The target was ribosome-binding factor A from Clostridia.

Target sequence: MAVIESEFKKALSEVISEMKDPRISGMTSVTRIEISRDLSCAKAYISVYDDEKKKKSTFETLAHAEHFIKNEIGSKISIRRLPEIRFIPDYSIEYGSRINELLKKV

Starting nanobody (VHH), numbered sequentially along the chain: QVQLVETGGGLVQAGGSLRLSCVASGGNFILNAMGWFRQAPGKERDFVAGIFRNSGGTYYQDSVKGRFTISRDNAKNTVYLQMNSLKPEDTAVYYCKAVYVPPGNPTELNGVWGRGTLVTVSS

Modelled complex:
């Protein structure tokens, strides 16, 4: 699983960097991939360093483009089953030592 | 609905140790960060320690550095606070806090508090 998750992460990062959609923040990075054992689902943790409006548009655009992204990844890696991708915000880079602010905010 | 349950509080003598646990449950949610706050009588709730789910990065209030250690078990959705060299001024209700992404809404970030667990440190 660790090898497959690493390959998936690299492929996903590549696909996102090649997308020229202005609704996706240029400060978007893939921090972690978790793939289910049956390969049905991939949780993609995404860090977006931008204002709240741009973060929202980035995640919405990625979610709407899931099928395109999934197919692009399929052309880059060899995998028994191409999982559905769920894009999940990861705030660790943005907040860092200010984790108390994140924990209080919501 | 995500729920947090704290355990491990109690009465301990100064210099002693306690280990708090906080288990997150209640459906298909994805944790982003968890942490501990504490509230002494007549005081505001203060940050104690926090941990990010993915990076594992940990952060502590200055007054507890070197004495308290936060850790996690992502498979169990659990966070721990190991409290060593306890002092009477550590006496407080300790609250677990989690920040999570609910199912079906990847852009919404929610928070939830636990009910708290009392820690009393006698001199």
């Amino acid at each position: 699983m660790a090898v497959i998750e690493s390959e998936f992460k690299k492929a996903l990062s590549e696909v996102i960097s090649e997308m020229k959609d202005p609704r996706i923040s240029g400060m978007t990075s893939v921090t972690r991939i978790e793939i289910s054992r049956d390969l049905s689902c991939a949780k993609a943790y995404i860090s977006v360093y931008d204002d709240e409006k741009k973060k929202k548009s980035t995640f919405e655009t990625l979610a709407h483009a899931e099928h395109f992204i999934k197919n692009e990844i399929g052309s880059k890696i060899s995998i028994r089953r191409l999982p559905e991708i769920r894009f999940i915000p990861d705030y660790s880079i943005e907040y860092g030592s200010r984790i108390n602010e994140l924990l209080k905010k919501v | 609905q995500v729920q947090l349950v704290e355990t491990g509080g109690g009465l301990v003598q100064a210099g002693g140790s306690l280990r708090l646990s906080c288990v997150a449950s209640g459906g298909n949610f994805i944790l982003n960060a968890m942490g501990w706050f504490r509230q002494a009588p007549g005081k505001e709730r203060d940050f104690v320690a926090g941990i990010f789910r993915n990076s594992g990065g940990t952060y502590y209030q200055d007054s507890v550095k070197g004495r308290f250690t936060i850790s996690r078990d992502n498979a169990k959705n659990t966070v721990y606070l190991q409290m060593n060299s306890l002092k009477p001024e550590d006496t407080a209700v300790y609250y677990c806090k989690a920040v999570y992404v609910p199912p079906g809404n990847p852009t919404e970030l929610n928070g939830v508090w636990g009910r708290g667990t009392l820690v009393t440190v006698s001199s």

Nothing was measured experimentally; all structures and effects on binding were computed.

## Variant 1

The I30Y+G35Y variant showed much poorer predicted binding and was discarded. In the parent's CDR1, I30 lay against target K43, Y45, R86 and I88, while G35 only grazed target L103. The variant could not be placed reliably on the target. A tyrosine may have crowded either site, particularly where glycine had needed no side-chain space, but the two effects were not separated.

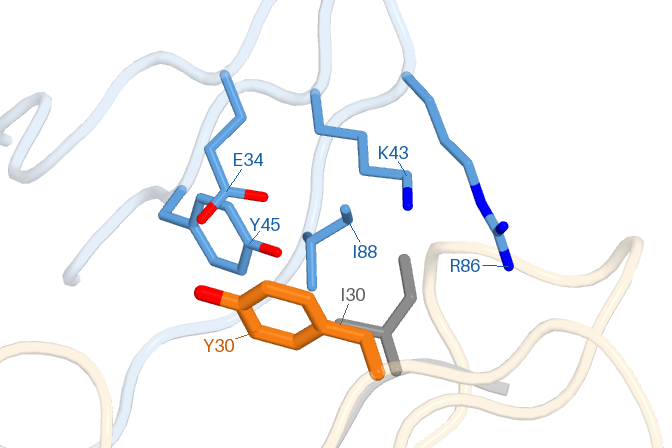
I30Y overlaid on the parent's pose near target K43, Y45, R86 and I88, with the old side chain in gray, the new one in orange and target residues in blue. Dashes in these pictures mark polar contacts in a single prediction; the text follows the consensus of the predictions, so the two can differ.

## Variant 2

In terms of predicted binding, G50H was a large step backward from the parent. Binder G50, in CDR2, had made only marginal contact with I99 and L103 on a target helix, and with histidine there the model found no dependable binding mode. The small residue probably allowed the helix to approach closely, leaving too little room for a polar ring.

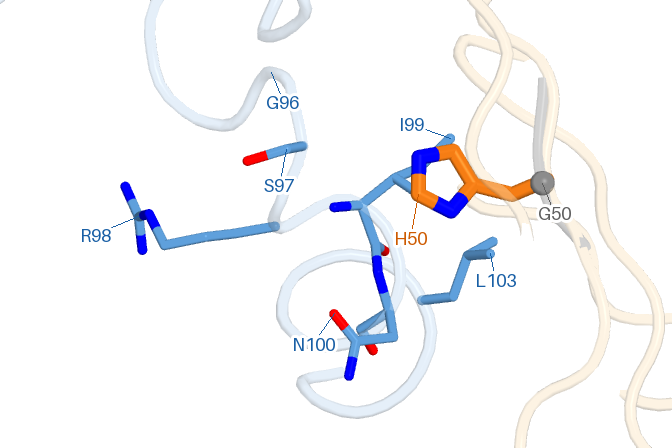
G50H overlaid on the parent's pose near target G96, I99, N100 and L103.

## Variant 3

In the V101I variant, the binder's modelled hold on the target was much weaker. Binder V101, in CDR3, had rested against target P89, whereas the variant had no well-defined pose. Isoleucine adds only one methylene group and is similarly hydrophobic, so the parent's contacts did not readily explain a loss this large.

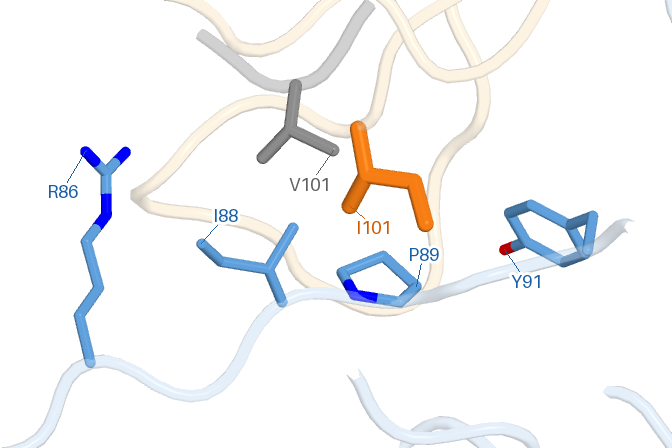
V101I overlaid on the parent's pose near target R86, I88, P89 and Y91.

## Variant 4

The F52N+R53M variant showed far poorer computed binding, and its position on the target was uncertain. In the parent's CDR2, F52 covered target S92, G96 and I99. Binder R53 formed a salt bridge with target E34 and a hydrogen bond with target Y45, although it also lay near the like-charged target R32. Losing the aromatic surface, the polar interactions or both could have accounted for the result.

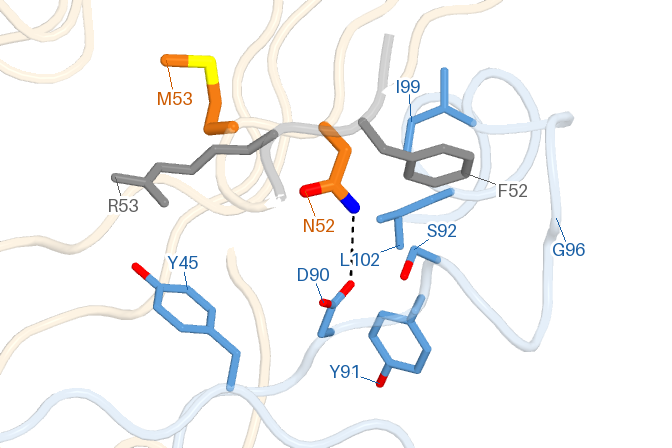
F52N+R53M with target Y45, S92, G96 and I99.

## Variant 5

For predicted binding, F52A+Y59H was a step backward from the parent, which was retained. The two CDR2 aromatics had shared one stretch of the target, F52 contacting S92, G96 and I99, and Y59 contacting G96, S97 and I99. No reliable complex was obtained for the variant. Large rings can lie close to the backbone exposed at a glycine such as target G96, and the smaller replacements probably covered this surface less well.

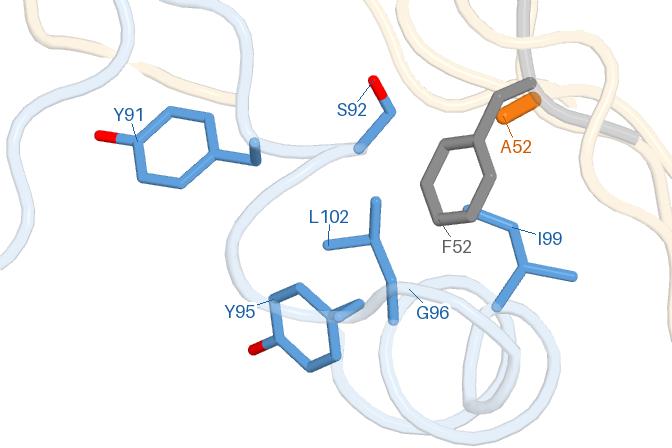
F52A with target Y91, S92, G96 and I99.

## Variant 6

In the V99R+V101I variant, the binder's predicted hold was weaker, and no pose could be assigned with confidence. In the parent's CDR3, V99 had met target L102, L103 and V106, and V101 had met target P89. A charged arginine seemed ill suited to the aliphatic patch. However, V101I alone had given a larger predicted loss, so the decline could not be attributed to V99R.

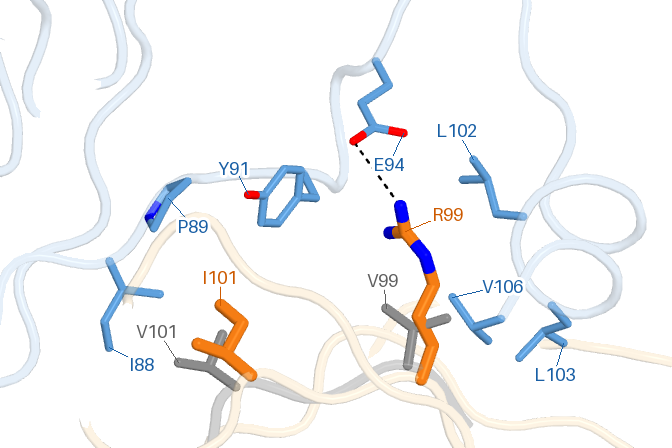
V99R+V101I with target P89, L102, L103 and V106.

## Variant 7

The A33T+T107W variant showed better predicted binding and became the parent. In CDR1, A33 had reached only target I99, whereas T33 also reached L102 and L103. In CDR3, W107 kept the threonine's contacts with target K56 and F59 and added E60. Both larger side chains plausibly filled available space, the indole offering a broad face to a phenyl ring and to the aliphatic stems of charged residues, though their contributions were not isolated.

Elsewhere, binder F52 and R53 gained packing against target Y91 and Y45, respectively. Binder F47 lost contact with target L103, and binder V101 with target P89.

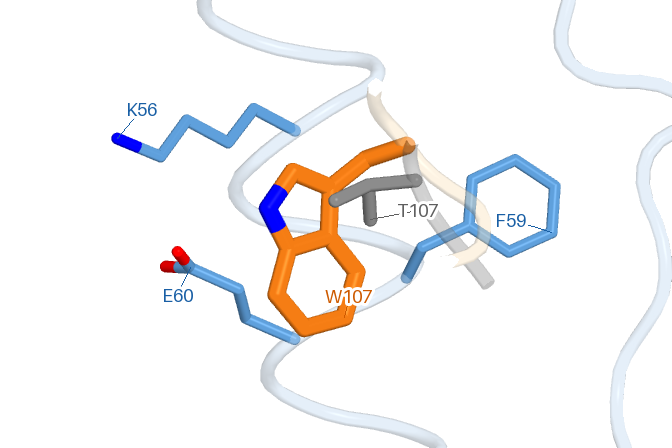
T107W with target K56, F59 and E60.

## Variant 8

In modelled binding, R53Y+Y59L was a setback relative to the new parent and was not kept. Binder R53 had both hydrogen-bonded to target Y45 and lain against it, but Y53 made no persistent contact. At binder position 59, leucine shifted the contacts from target G96, S97 and I99 to R98, I99 and N100. Binder T33 and F47 also lost target I99. Despite new contacts with target L103 and V106, the binder appeared to fit the helix less well.

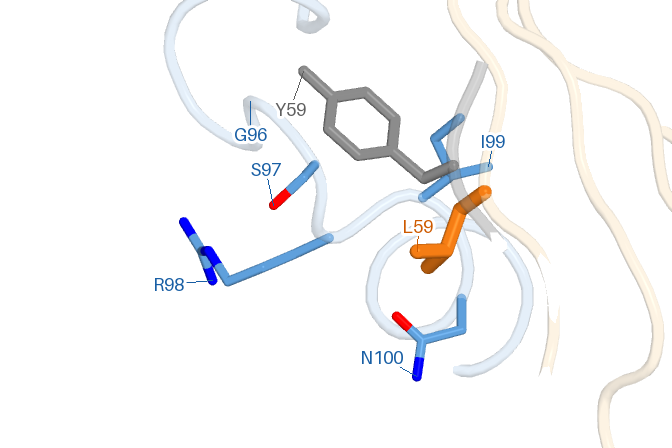
Y59L with target G96, S97, R98, I99 and N100.

## Variant 9

In the I30D+G50L variant, the binder's computed hold was much weaker, with no trustworthy pose. Binder I30 had contacted target R86 and I88, and binder G50 had skimmed target I99 and L103. Aspartate might have paired with the arginine, but it removed a hydrophobic partner for I88. Leucine may have been too bulky at position 50, as suspected for histidine. Either substitution could have been responsible.

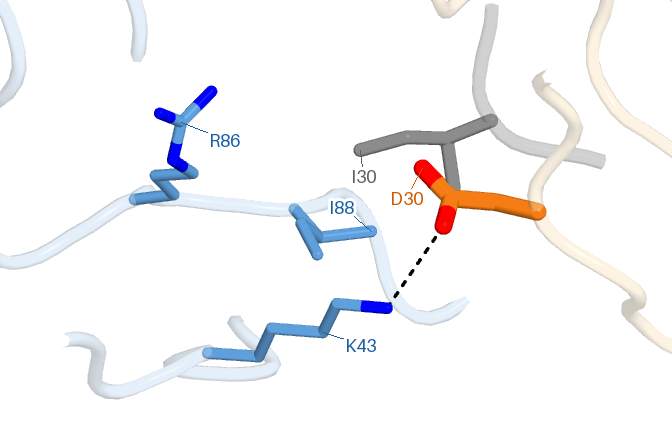
I30D with target K43, R86 and I88.

## Variant 10

The G50A+G111R variant showed much poorer modelled binding and could not be positioned with any certainty. Both binder glycines had lain just within reach of the target, G50 near I99 and L103, and G111 of CDR3 near V106. Added side chains may have obstructed the approach or restricted the backbone. Arginine also introduced positive charge near a target segment bearing K104 and K105, although no repulsion was established.

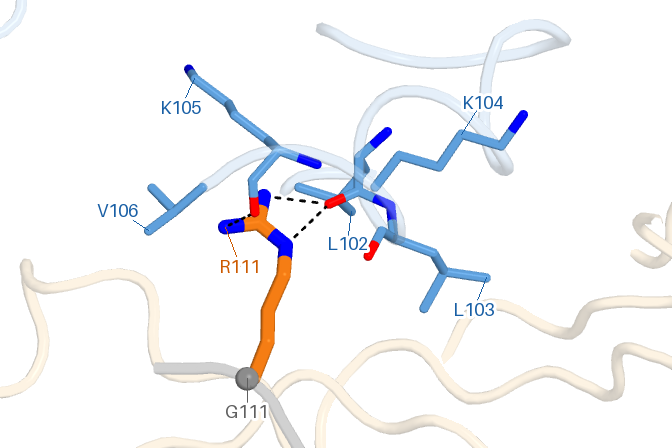
G111R with target L103, K104, K105 and V106.

## Variant 11

For expected binding, G35R+L109M was a large step back from the parent. Binder G35 had been in slight contact with target L103, while L109, in CDR3, nestled among target Y91, L102, K105 and V106. The variant's binding mode was unresolved. Methionine preserved hydrophobic character, making arginine the likelier disruption, as with the earlier bulky replacement of G35, but neither substitution was tested alone.

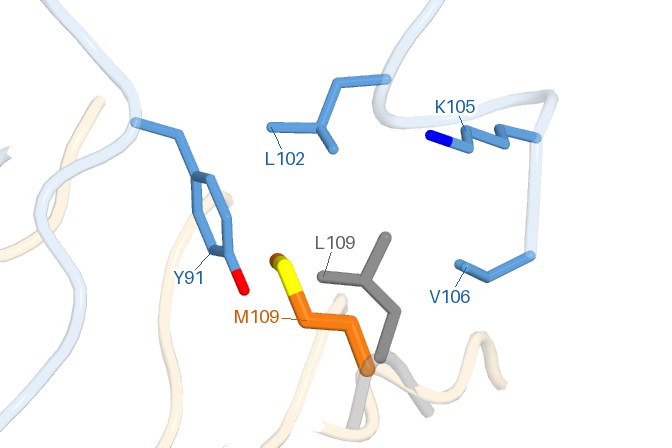
L109M overlaid on the parent's pose near target Y91, L102, K105 and V106.

## Variant 12

In the G50A+R53N variant, the binder's predicted hold was weaker, and the parent was kept. Binder A50 made contact with target I99, indicating that a methyl group could be accommodated. The shorter N53 lost arginine's hydrogen bond and packing with target Y45 and found no lasting partner. Binder V99 gained target V106, but N32, F47 and F52 lost packing with target Y91, I99 and Y95, respectively. Loss of the arginine was a plausible, unproven cause.

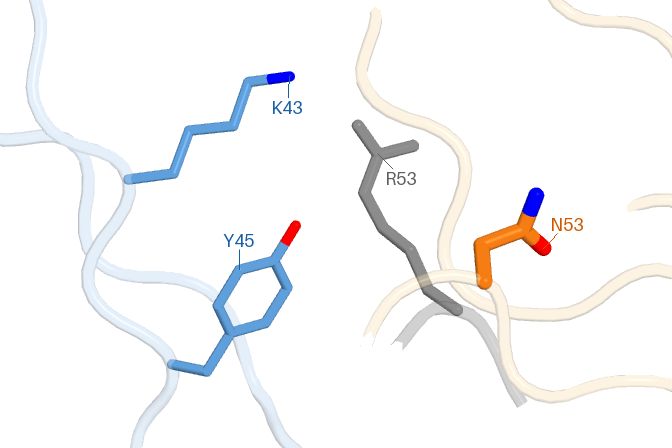
R53N with target K43 and Y45.

## Variant 13

The N32G+R53H variant showed far poorer predicted binding. Binder N32, in CDR1, had hydrogen-bonded to the backbone of target P89 and rested against target Y91, while binder R53 had engaged target Y45. Neither replacement maintained contact with the target. Packing against target V106 also passed from binder K97 to V99. Removing two polar anchors together probably explained the size of the loss.

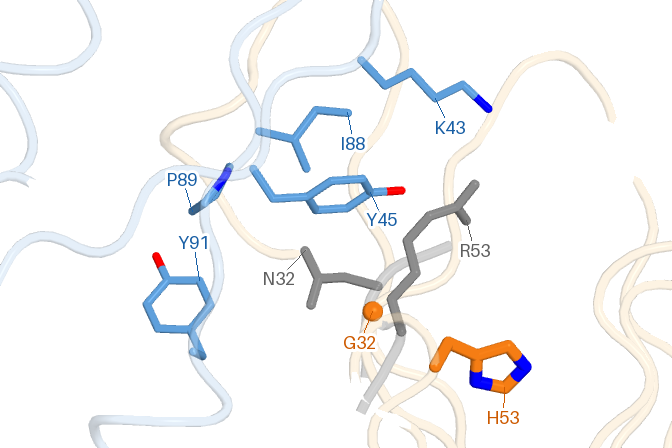
N32G+R53H with target K43, Y45, P89 and Y91.

## Variant 14

In terms of computed binding, F52Y+V99I was an improvement over the parent, and both substitutions were carried forward. Binder Y52 retained the ring's contacts with target Y91, S92, G96 and I99, gave up Y95, and added a hydrogen bond to the G96 backbone. At binder position 99, valine had by then only brushed target L102, L103 and V106, whereas isoleucine packed against all three. Each change suited its surroundings, one supplying a hydroxyl and the other more hydrophobic reach, but their shares of the gain were unknown.

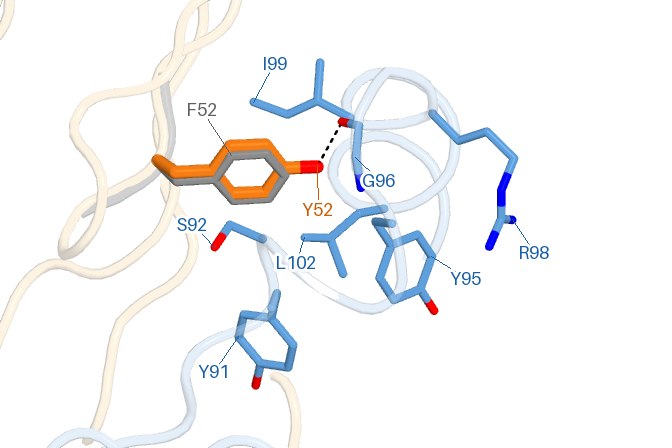
F52Y with target Y91, S92, Y95, G96 and I99.

## Variant 15

In the N105R variant, the binder's modelled hold was stronger, and this design became the parent. Neither asparagine nor arginine at this CDR3 position made sustained contact with the target. Binder I30 lost packing with target K43 and R86, and binder L109 with target K105. The contacts did not explain the gain, which may have reflected loop conformation or overall charge.

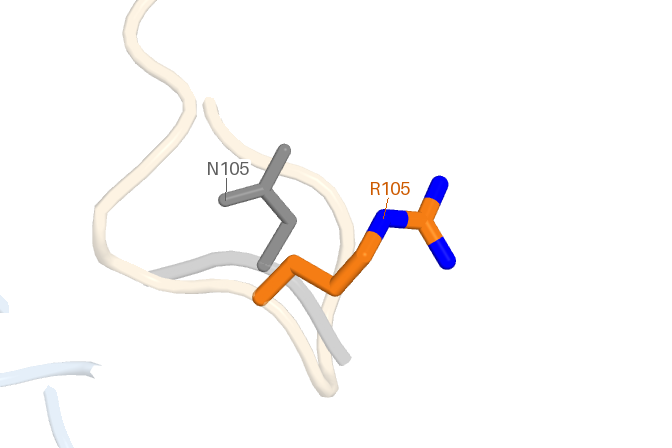
N105R, with no target residue close enough to be drawn.

## Variant 16

The R53W+W107T variant showed much poorer computed binding and was discarded. Binder W53 made no stable contact, forfeiting the arginine's interactions with target Y45, although it also removed a positive charge near target K43. Reverting binder position 107 to threonine preserved contacts with target F59 and E60 but lost K56.

Binder N32 and Y52 both lost packing with target Y91, and binder N54 lost a hydrogen bond to target T31. Renewed contacts from binder I30 to target K43 and R86, and from the binder P102 backbone to R86, apparently did not compensate.

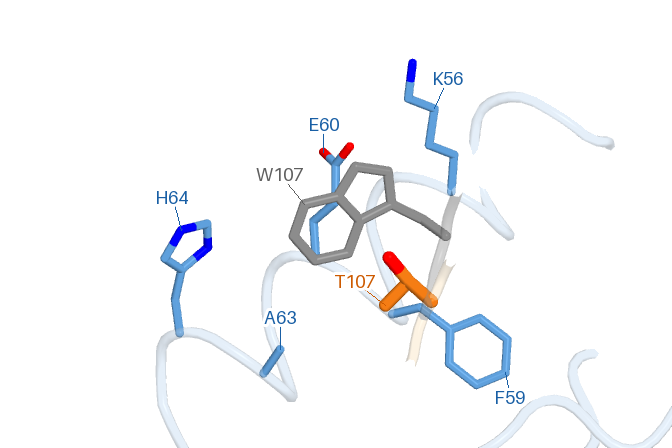
W107T with target K56, F59 and E60.

## Variant 17

In predicted binding, P103E+G104K was neither a clear gain nor a loss relative to the parent, and it was not adopted. In CDR3, E103 only grazed target R86, as proline had. Binder G104 had been marginally in contact with target A63, whereas K104 lay against target R86, where like charges may have offset the packing. Binder V101 regained target P89, while binder N54 lost its backbone hydrogen bond to target R32 and its packing with target D90.

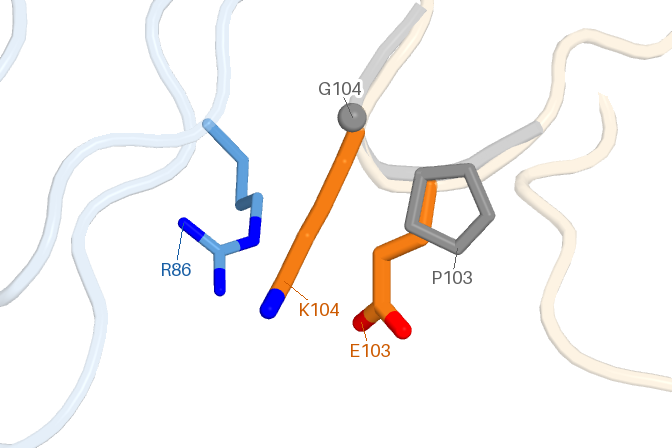
P103E+G104K with target R86.

## Final design and target preferences

The best design was variant 15, which carried A33T+F52Y+V99I+N105R+T107W. It had a confidently modelled interface and far better predicted binding than the starting nanobody.

Final sequence: QVQLVETGGGLVQAGGSLRLSCVASGGNFILNTMGWFRQAPGKERDFVAGIYRNSGGTYYQDSVKGRFTISRDNAKNTVYLQMNSLKPEDTAVYYCKAIYVPPGRPWELNGVWGRGTLVTVSS

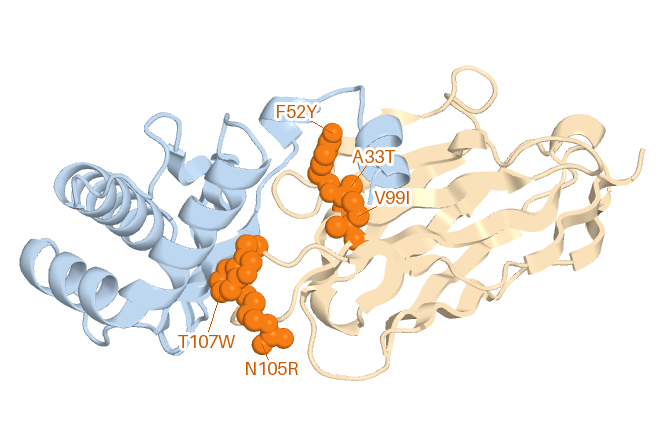
The final complex, with the target in pale blue, the binder in pale orange and side chains that differ from the start as orange spheres.

The predictions favored close, largely hydrophobic coverage of the target's C-terminal region, especially I99, L102, L103 and V106. Binder T33, I99 and L109 provided compact or aliphatic side chains there, supported by framework F37 and F47, while binder K97 hydrogen-bonded to the target backbone. Aromatics at binder positions 52 and 59 suited the surface around target G96, with Y52 also bonding to its backbone. On a second patch, binder W107 covered target K56, F59 and E60, beside binder P106 against target F59, A63, F87 and P89.

The models also favored retaining polar anchors: binder N32 to the target P89 backbone, R53 to target Y45, and N54 to target T31, R32 and D90. Every variant replacing R53 had poorer predicted binding, although each carried a second substitution. Arginine at binder position 105 was preferred for reasons that remained unclear.

The predictions argued against bulk at binder G50, isoleucine at binder position 101 and, on the weaker evidence of paired substitutions, large residues at G35 or small ones at position 52. They favored modest extensions of existing contacts that left the polar anchors intact.